# Editing an antibody Fv against a squid sodium/calcium exchanger regulatory protein

The target is sodium/calcium exchanger regulatory protein 1 from the squid Doryteuthis pealeii.

Target sequence: MAADLAGKWILESSENFDDYMKAVGVGMVMRKMANAATPTQEIKIDGDSWSIKTSTTFKTTDISFTIGQEFDETTGDGRKIKTTCKIDGNAMIQDQKGSPDSILSREVKDGKMHMILKVNDVVCTRIYKRVD

Starting antibody Fv: VH: QVQLVQSGAEVKKPGASVKVSCKAFGYTSIASLMHWVRQAPGQGLEWVGWIYWYIGETKYAQKFQGRVTMTRDTSISTAYMELSRLRSDDTAVYYCARTYLGLKSTPIGVWGQGTMVTVSS VL: DIQMTQSPSSVSASVGDRVTIACRASQDINKYANWYQQRPGKAPQLLIYAATSLHSGVPSRFSGSGSGTDFTLTINSLQPEDFATYYCQQNWDDPFTFGGGTKLEIK

Predicted complex (target, then binder):
Amino acid sequence: MAADLAGKWILESSENFDDYMKAVGVGMVMRKMANAATPTQEIKIDGDSWSIKTSTTFKTTDISFTIGQEFDETTGDGRKIKTTCKIDGNAMIQDQKGSPDSILSREVKDGKMHMILKVNDVVCTRIYKRVD
Amino acid sequence: QVQLVQSGAEVKKPGASVKVSCKAFGYTSIASLMHWVRQAPGQGLEWVGWIYWYIGETKYAQKFQGRVTMTRDTSISTAYMELSRLRSDDTAVYYCARTYLGLKSTPIGVWGQGTMVTVSS
Amino acid sequence: DIQMTQSPSSVSASVGDRVTIACRASQDINKYANWYQQRPGKAPQLLIYAATSLHSGVPSRFSGSGSGTDFTLTINSLQPEDFATYYCQQNWDDPFTFGGGTKLEIK
């Protein structure tokens, strides 16, 4: 259930994040910061109203949105883009329209949040465990 | 406002080592890189390497690999570059330079005054 | 390594002239090209970052353009203090690399 995404999560594992960041135009310094970080996500869900707060030692970002309603997003690396989020089965899909376009999905599988980040032909997988 | 102040000029013989210090004054982020860049007399800028302030990770240009060591002491906000087995073509001004995290694309934004290292027999 | 090829290597110009300096990266570096000014005996100073953004305190006669592989520094209406050496530099990926420099001399 997409509602299972609500709560607090901490990064457990990551694959291909450097390649994903390169593909969205993030330079080496910010990639080094991001790869050294262990982010937490706090996801709050009230019907169609969502918020996602991502926190690291270096930076905190916070987005709020209504499912199906486009909003202005400033990404962690500072891109200003248009984003629409939707529910697709058990996943929440964050469709980022920029240069380039990127798609982020979040789904709870076996008690862990599987976050998949896609741009062009690059796929990044980041697995989060729940925090009490 | 960050300022970088480097140690004084050095004169060395071939085969010796030199250790240049670079002290930071003002506010600096732990996520910043400290770069070392050299310039031989009448020549262009040549990147030597960086040290990542947060964890002490280093990256060196291939031509210096095995001869250069970069370290930092966070308690006194000081970075060091040591170059061993000096040759006459290592004669140069050595700059430390720090990433400016307050600007988009995070350029190298702050430079030390330079340290002249002269290698002569 | 990403090679930055800078041209010309030197320019003779007069006060009031417009000068254009080119820099070409050996691969796509997005907007991650920077320009530095260096006066004789001094450390380099940042002029332009992110290809087009003017650093604080830099006069508006300086401008940067380009993205991808081809970048340009333009100096409009040269002043006496602008006679220096100019370097492009990429900070897209390791190792960071500089162009060979362009010495701007008074005619």

Numbering is sequential along each chain, not by an antibody scheme. The site on the target combines helical residues (K22, M28 through M33, and A36) with loop residues (G25 through G27, T57 and F58), mixing hydrophobic side chains with positive charges.

All structures and outcomes here are computed, not measured, so each statement about binding is a prediction from a modelled interface. Every mutant is made from the running best, initially the starting design, and compared with it.

## Light-chain N30G

Light-chain N30, in CDR-L1, only grazes target G25. Replacing it with glycine leaves predicted binding about the same, and the edit is not kept. Glycine makes no steady target contact, which suggests that the asparagine contributes little.

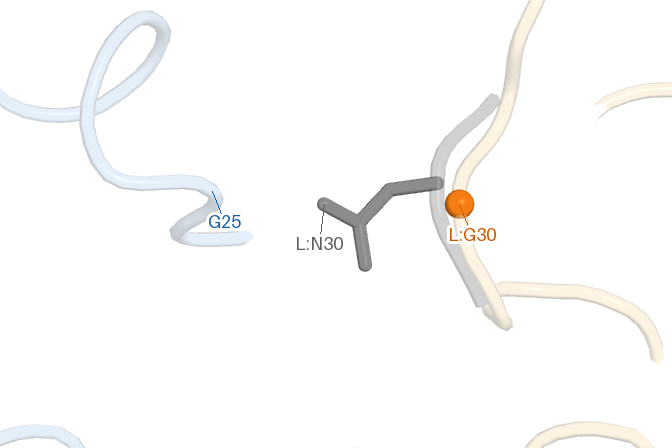
Light-chain N30G beside target G25, with the old side chain in gray, the new one in orange and target residues in blue. Throughout, dashed lines are the polar contacts of just the one model drawn; the description keeps to bonds found in a majority of the models.

## Heavy-chain A31G + light-chain D94N

Heavy-chain A31, in CDR-H1, rests against target M33 and F58, while light-chain D94, in CDR-L3, meets target M28. The mutant performs much like the start in silico and is set aside.

Glycine retains only glancing contact, but heavy-chain Y52 reaches target A36 and heavy-chain L101 reaches target M33, perhaps compensating. Light-chain N94 still meets M28, so that contact apparently needs no charge.

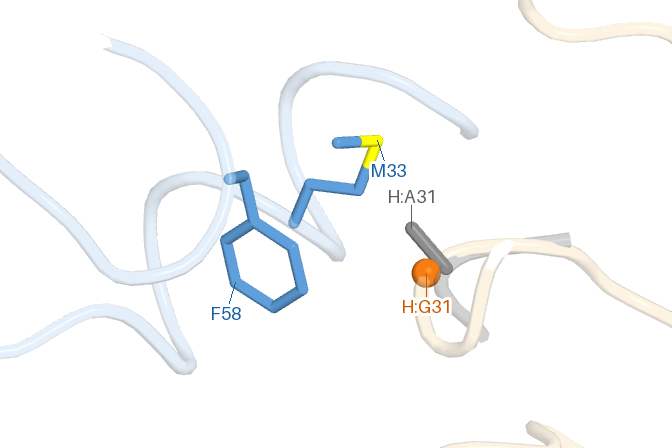
Heavy-chain A31G with target M33 and F58.

## Heavy-chain Y52W

In CDR-H2, heavy-chain Y52 lies against target K32. Tryptophan here is predicted to strengthen binding, and this mutant becomes the running best.

W52 keeps K32 and adds target M33, A36 and F58. Its larger ring system probably spans the hydrophobic surface between helix and loop, outweighing the contacts that heavy-chain W50 and T99 lose with target M28 and V29, respectively.

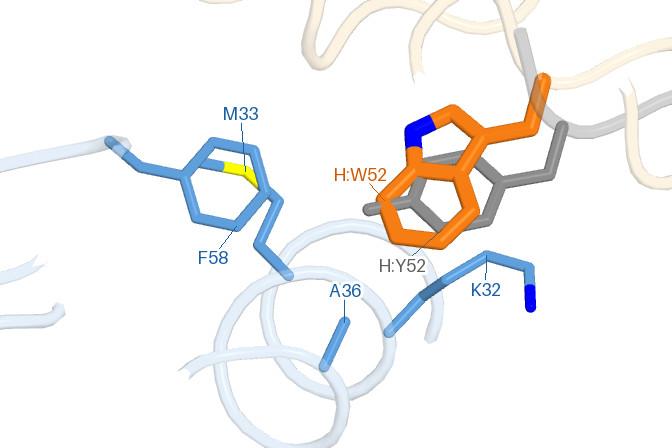
Heavy-chain Y52W with target K32, M33, A36 and F58.

## Light-chain N91V

Light-chain N91, in CDR-L3, has only marginal contact with target M28. With valine, the modelled interaction gets weaker, so asparagine stays.

Valine is just as marginal, but its light-chain neighbours suffer. W92 loses its backbone hydrogen bond to target R31, D93 its salt bridge with target K22, and D94 its packing against M28. The branched side chain may disturb the loop shape that presents them.

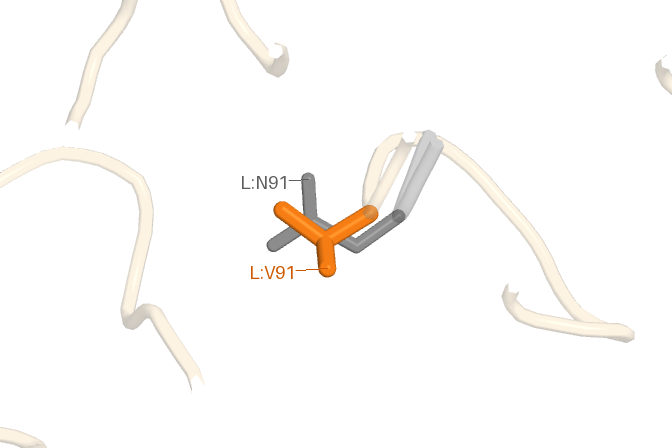
Light-chain N91V, with no target residue near enough to be drawn.

## Heavy-chain L33F + W52F

Heavy-chain L33, in CDR-H1, skims target M28, V29 and K32, while W52 covers target K32, M33, A36 and F58. The double mutant underperforms in silico, and neither edit is carried forward.

F33 sits more closely against the residues that leucine skims, but F52 no longer reaches F58. That loss is a plausible cause, although this pair alone cannot separate the two edits.

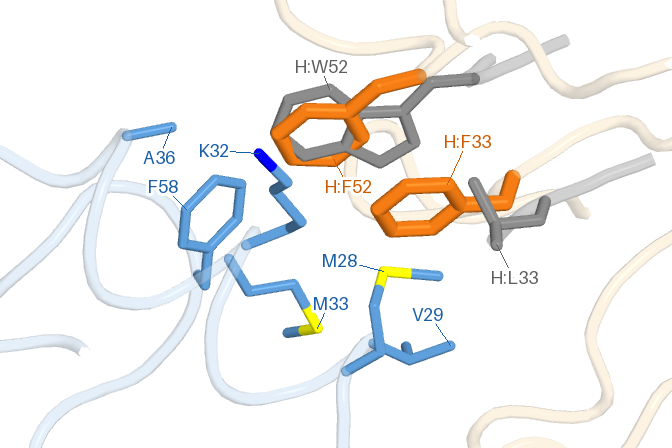
Heavy-chain L33F + W52F with target M28, V29, K32, M33, A36 and F58.

## Heavy-chain T106H

Heavy-chain T106, in CDR-H3, contacts target V29 and M30. Histidine is roughly equivalent by the score, leaving the running best unchanged.

The ring covers the same residues as threonine, which may explain the tie. New contacts from heavy-chain T99 to target V29 and light-chain Y32 to target V26 bring no clear benefit.

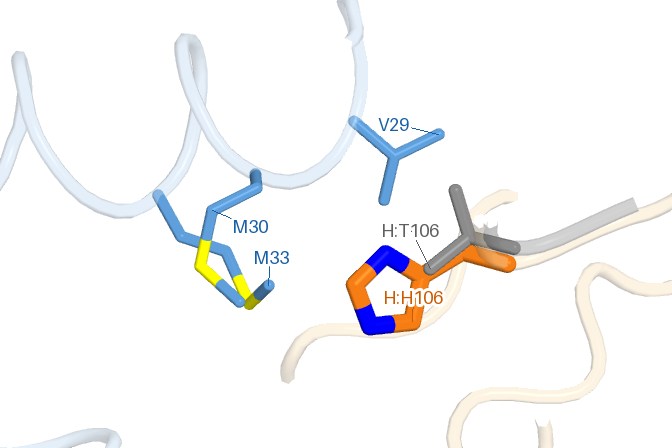
Heavy-chain T106H with target V29, M30 and M33.

## Light-chain D93Q

Light-chain D93, in CDR-L3, forms salt bridges with target K22 and R31. The glutamine mutant is expected to be a far weaker binder and is discarded.

Q93 merely brushes target K22, M28 and R31. A neutral amide cannot replace a carboxylate between two positive side chains, which likely explains much of the penalty. Heavy-chain T106 also loses target M30, and light-chain F96 loses target M28.

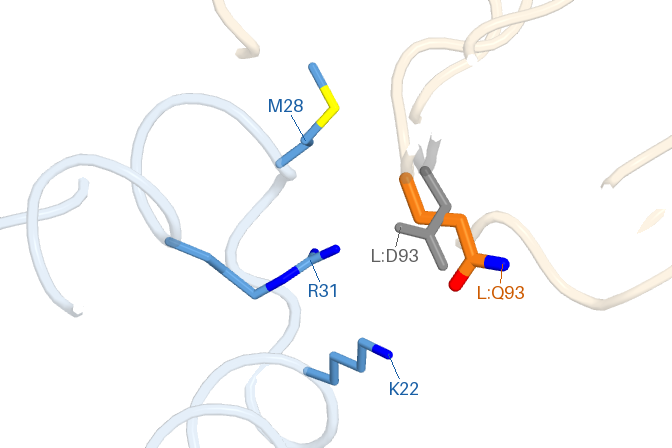
Light-chain D93Q with target K22, M28 and R31.

## Heavy-chain L33F + light-chain S53T

Heavy-chain L33 lightly touches target M28, V29 and K32, whereas light-chain S53, in CDR-L2, has no lasting target contact. Predicted binding hardly moves, and neither edit is kept.

F33 presses against V29 and K32, T53 remains uninvolved, and light-chain D93 loses its bridge to target K22. Gains and losses may cancel. Since L33F is tolerated here, W52F looks the likelier source of the earlier pair's decline.

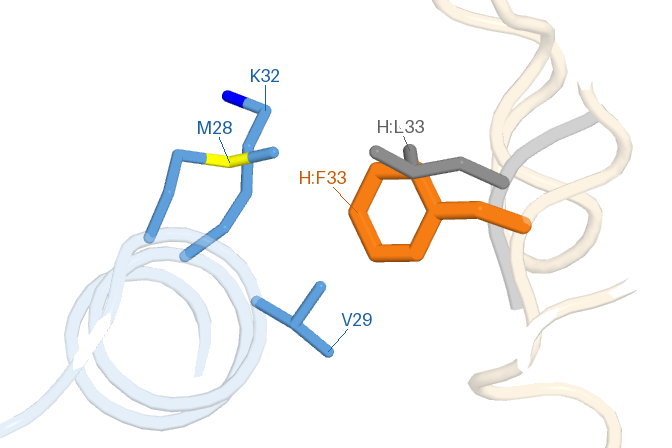
Heavy-chain L33F with target M28, V29 and K32.

## Heavy-chain T99V + T106Y

Both edits lie in CDR-H3, where heavy-chain T99 now just grazes target V29, and T106 meets target V29 and M30. The modelled interaction stays about level, so the running best stands.

V99 settles against V29, and Y106 keeps threonine's partners. Extra hydrophobic bulk appears to offer little on this patch.

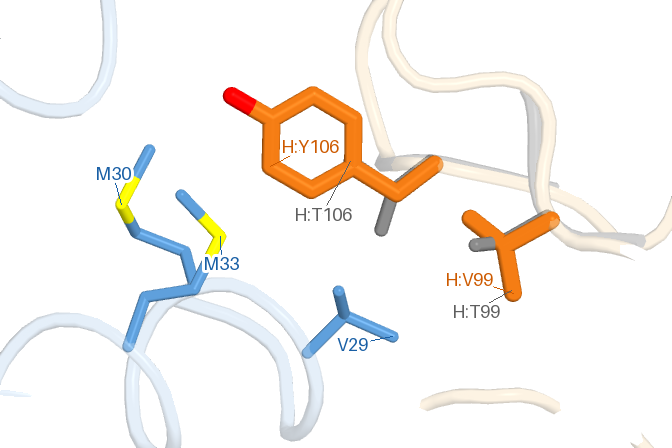
Heavy-chain T99V + T106Y with target V29, M30 and M33.

## Heavy-chain I55N + T106H

Heavy-chain I55, in CDR-H2, has no consistent target partner, while T106 rests on target V29 and M30. This mutant is slightly superior by the score, and both edits join Y52W in the running best.

N55 finds no partner either, H106 keeps V29 and M30, and heavy-chain T99 regains V29. Because T106H alone is neutral and also restores that contact, the small gain may come from I55N or from the combination. The contacts do not explain it.

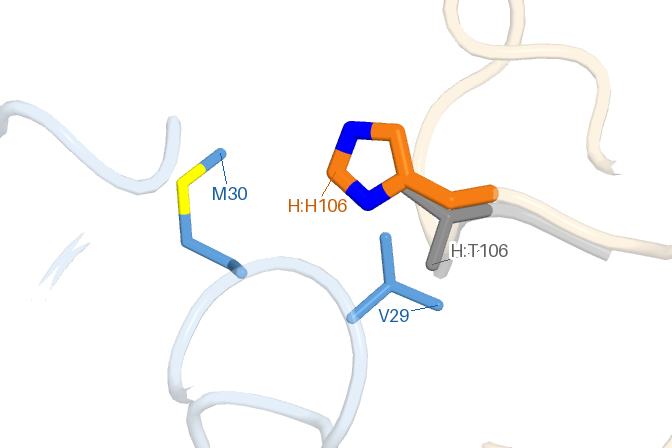
Heavy-chain T106H with target V29 and M30.

## Heavy-chain W52F

Heavy-chain W52, which spans target K32, M33, A36 and F58, now changes on its own. Phenylalanine is predicted to weaken binding, so tryptophan remains.

F52 again retains every partner except F58. Gains elsewhere, including heavy-chain I30 against F58, do not make up the difference. Neither tyrosine nor phenylalanine at position 52 packs against F58, supporting the inference that tryptophan's advantage is its reach.

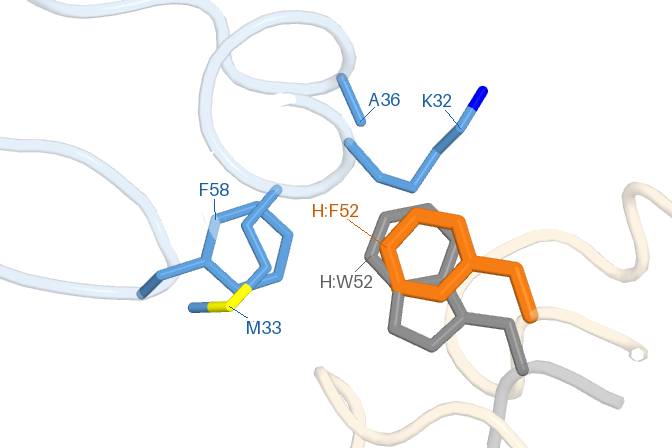
Heavy-chain W52F with target K32, M33, A36 and F58.

## Heavy-chain T99N

In the running best, heavy-chain T99 sits against target V29. The asparagine mutant is expected to bind about equally well and is not adopted.

N99 scarcely reaches V29, but light-chain F96 picks up that residue, possibly offsetting the loss.

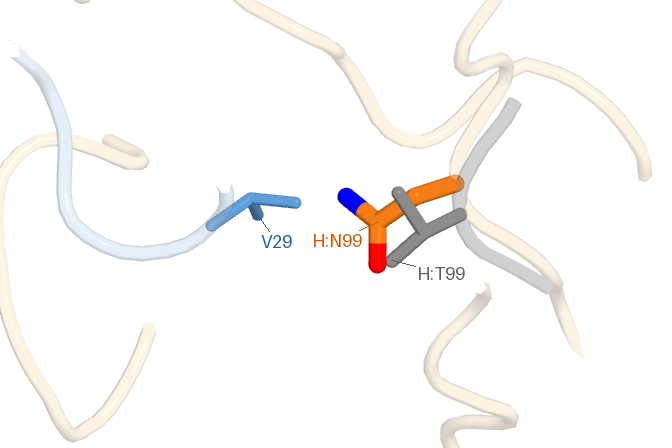
Heavy-chain T99N with target V29.

## Heavy-chain T99D

This edit puts a negative charge where heavy-chain T99 meets target V29. In silico the result is essentially a tie, and threonine stays.

Like asparagine, aspartate only brushes V29 while light-chain F96 gains contact with it. Close packing from position 99 therefore seems dispensable.

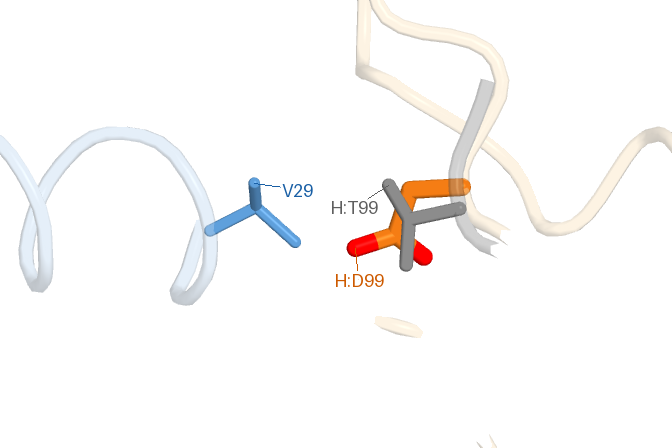
Heavy-chain T99D with target V29.

## Heavy-chain A31G + G102K

Heavy-chain A31 touches target M33 and F58, while G102, in CDR-H3, has no steady partner on the target. The modelled interaction gets slightly stronger, and both edits enter the running best.

G31 largely gives up alanine's contacts, K102 makes no lasting ones, and heavy-chain L101 gains target M33. The L101 contact also appears in the earlier, neutral mutant containing A31G, so it does not clearly explain the gain, and neither edit can be credited alone.

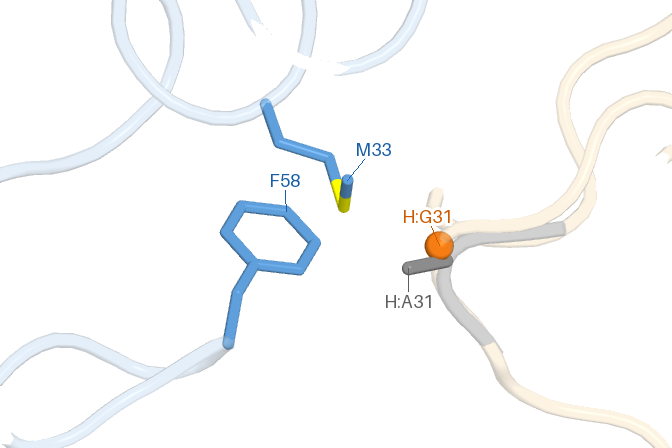
Heavy-chain A31G with target M33 and F58.

## Heavy-chain A31G + Y52W + I55N + G102K + T106H

The overall best design carries these five heavy-chain edits and an unchanged light chain. It is expected to be a far stronger binder than the start, and its interface is predicted with confidence.

Final design: VH: QVQLVQSGAEVKKPGASVKVSCKAFGYTSIGSLMHWVRQAPGQGLEWVGWIWWYNGETKYAQKFQGRVTMTRDTSISTAYMELSRLRSDDTAVYYCARTYLKLKSHPIGVWGQGTMVTVSS VL: DIQMTQSPSSVSASVGDRVTIACRASQDINKYANWYQQRPGKAPQLLIYAATSLHSGVPSRFSGSGSGTDFTLTINSLQPEDFATYYCQQNWDDPFTFGGGTKLEIK

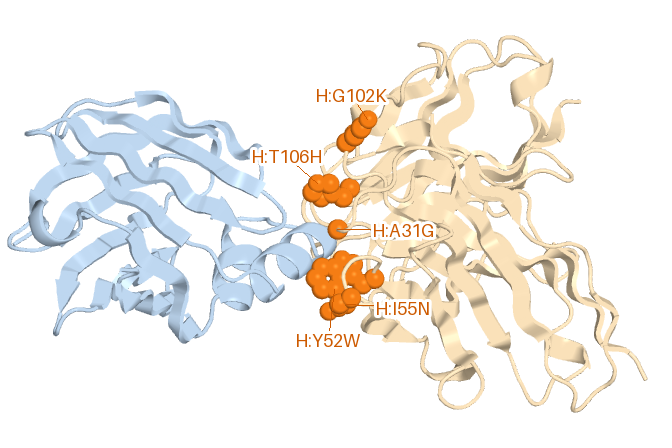
The whole final complex, with the target in pale blue, the binder in pale orange and side chains that differ from the start as orange spheres.

Against this target, the predictions most clearly favor tryptophan at heavy-chain 52, reaching from target K32 to F58, and a negatively charged aspartate at light-chain 93, pairing with target K22 and R31. They also prefer asparagine to valine at light-chain 91, probably for loop support.

Several unedited residues complete the modelled interface, though their importance is untested. The aromatic light-chain Y32 and W92 pack and hydrogen-bond around target G25 through M28, and light-chain F96 meets M28. Heavy-chain W50 and the acidic E57 engage target K32, while heavy-chain Y54 and L101 cover target F58 and M33.

Heavy-chain 99 and 106, facing the target's V29 and M30 patch, accept varied side chains with little predicted effect. The changes the predictions disfavor are a smaller ring at heavy-chain 52, valine at light-chain 91 and, above all, loss of the charge at light-chain 93.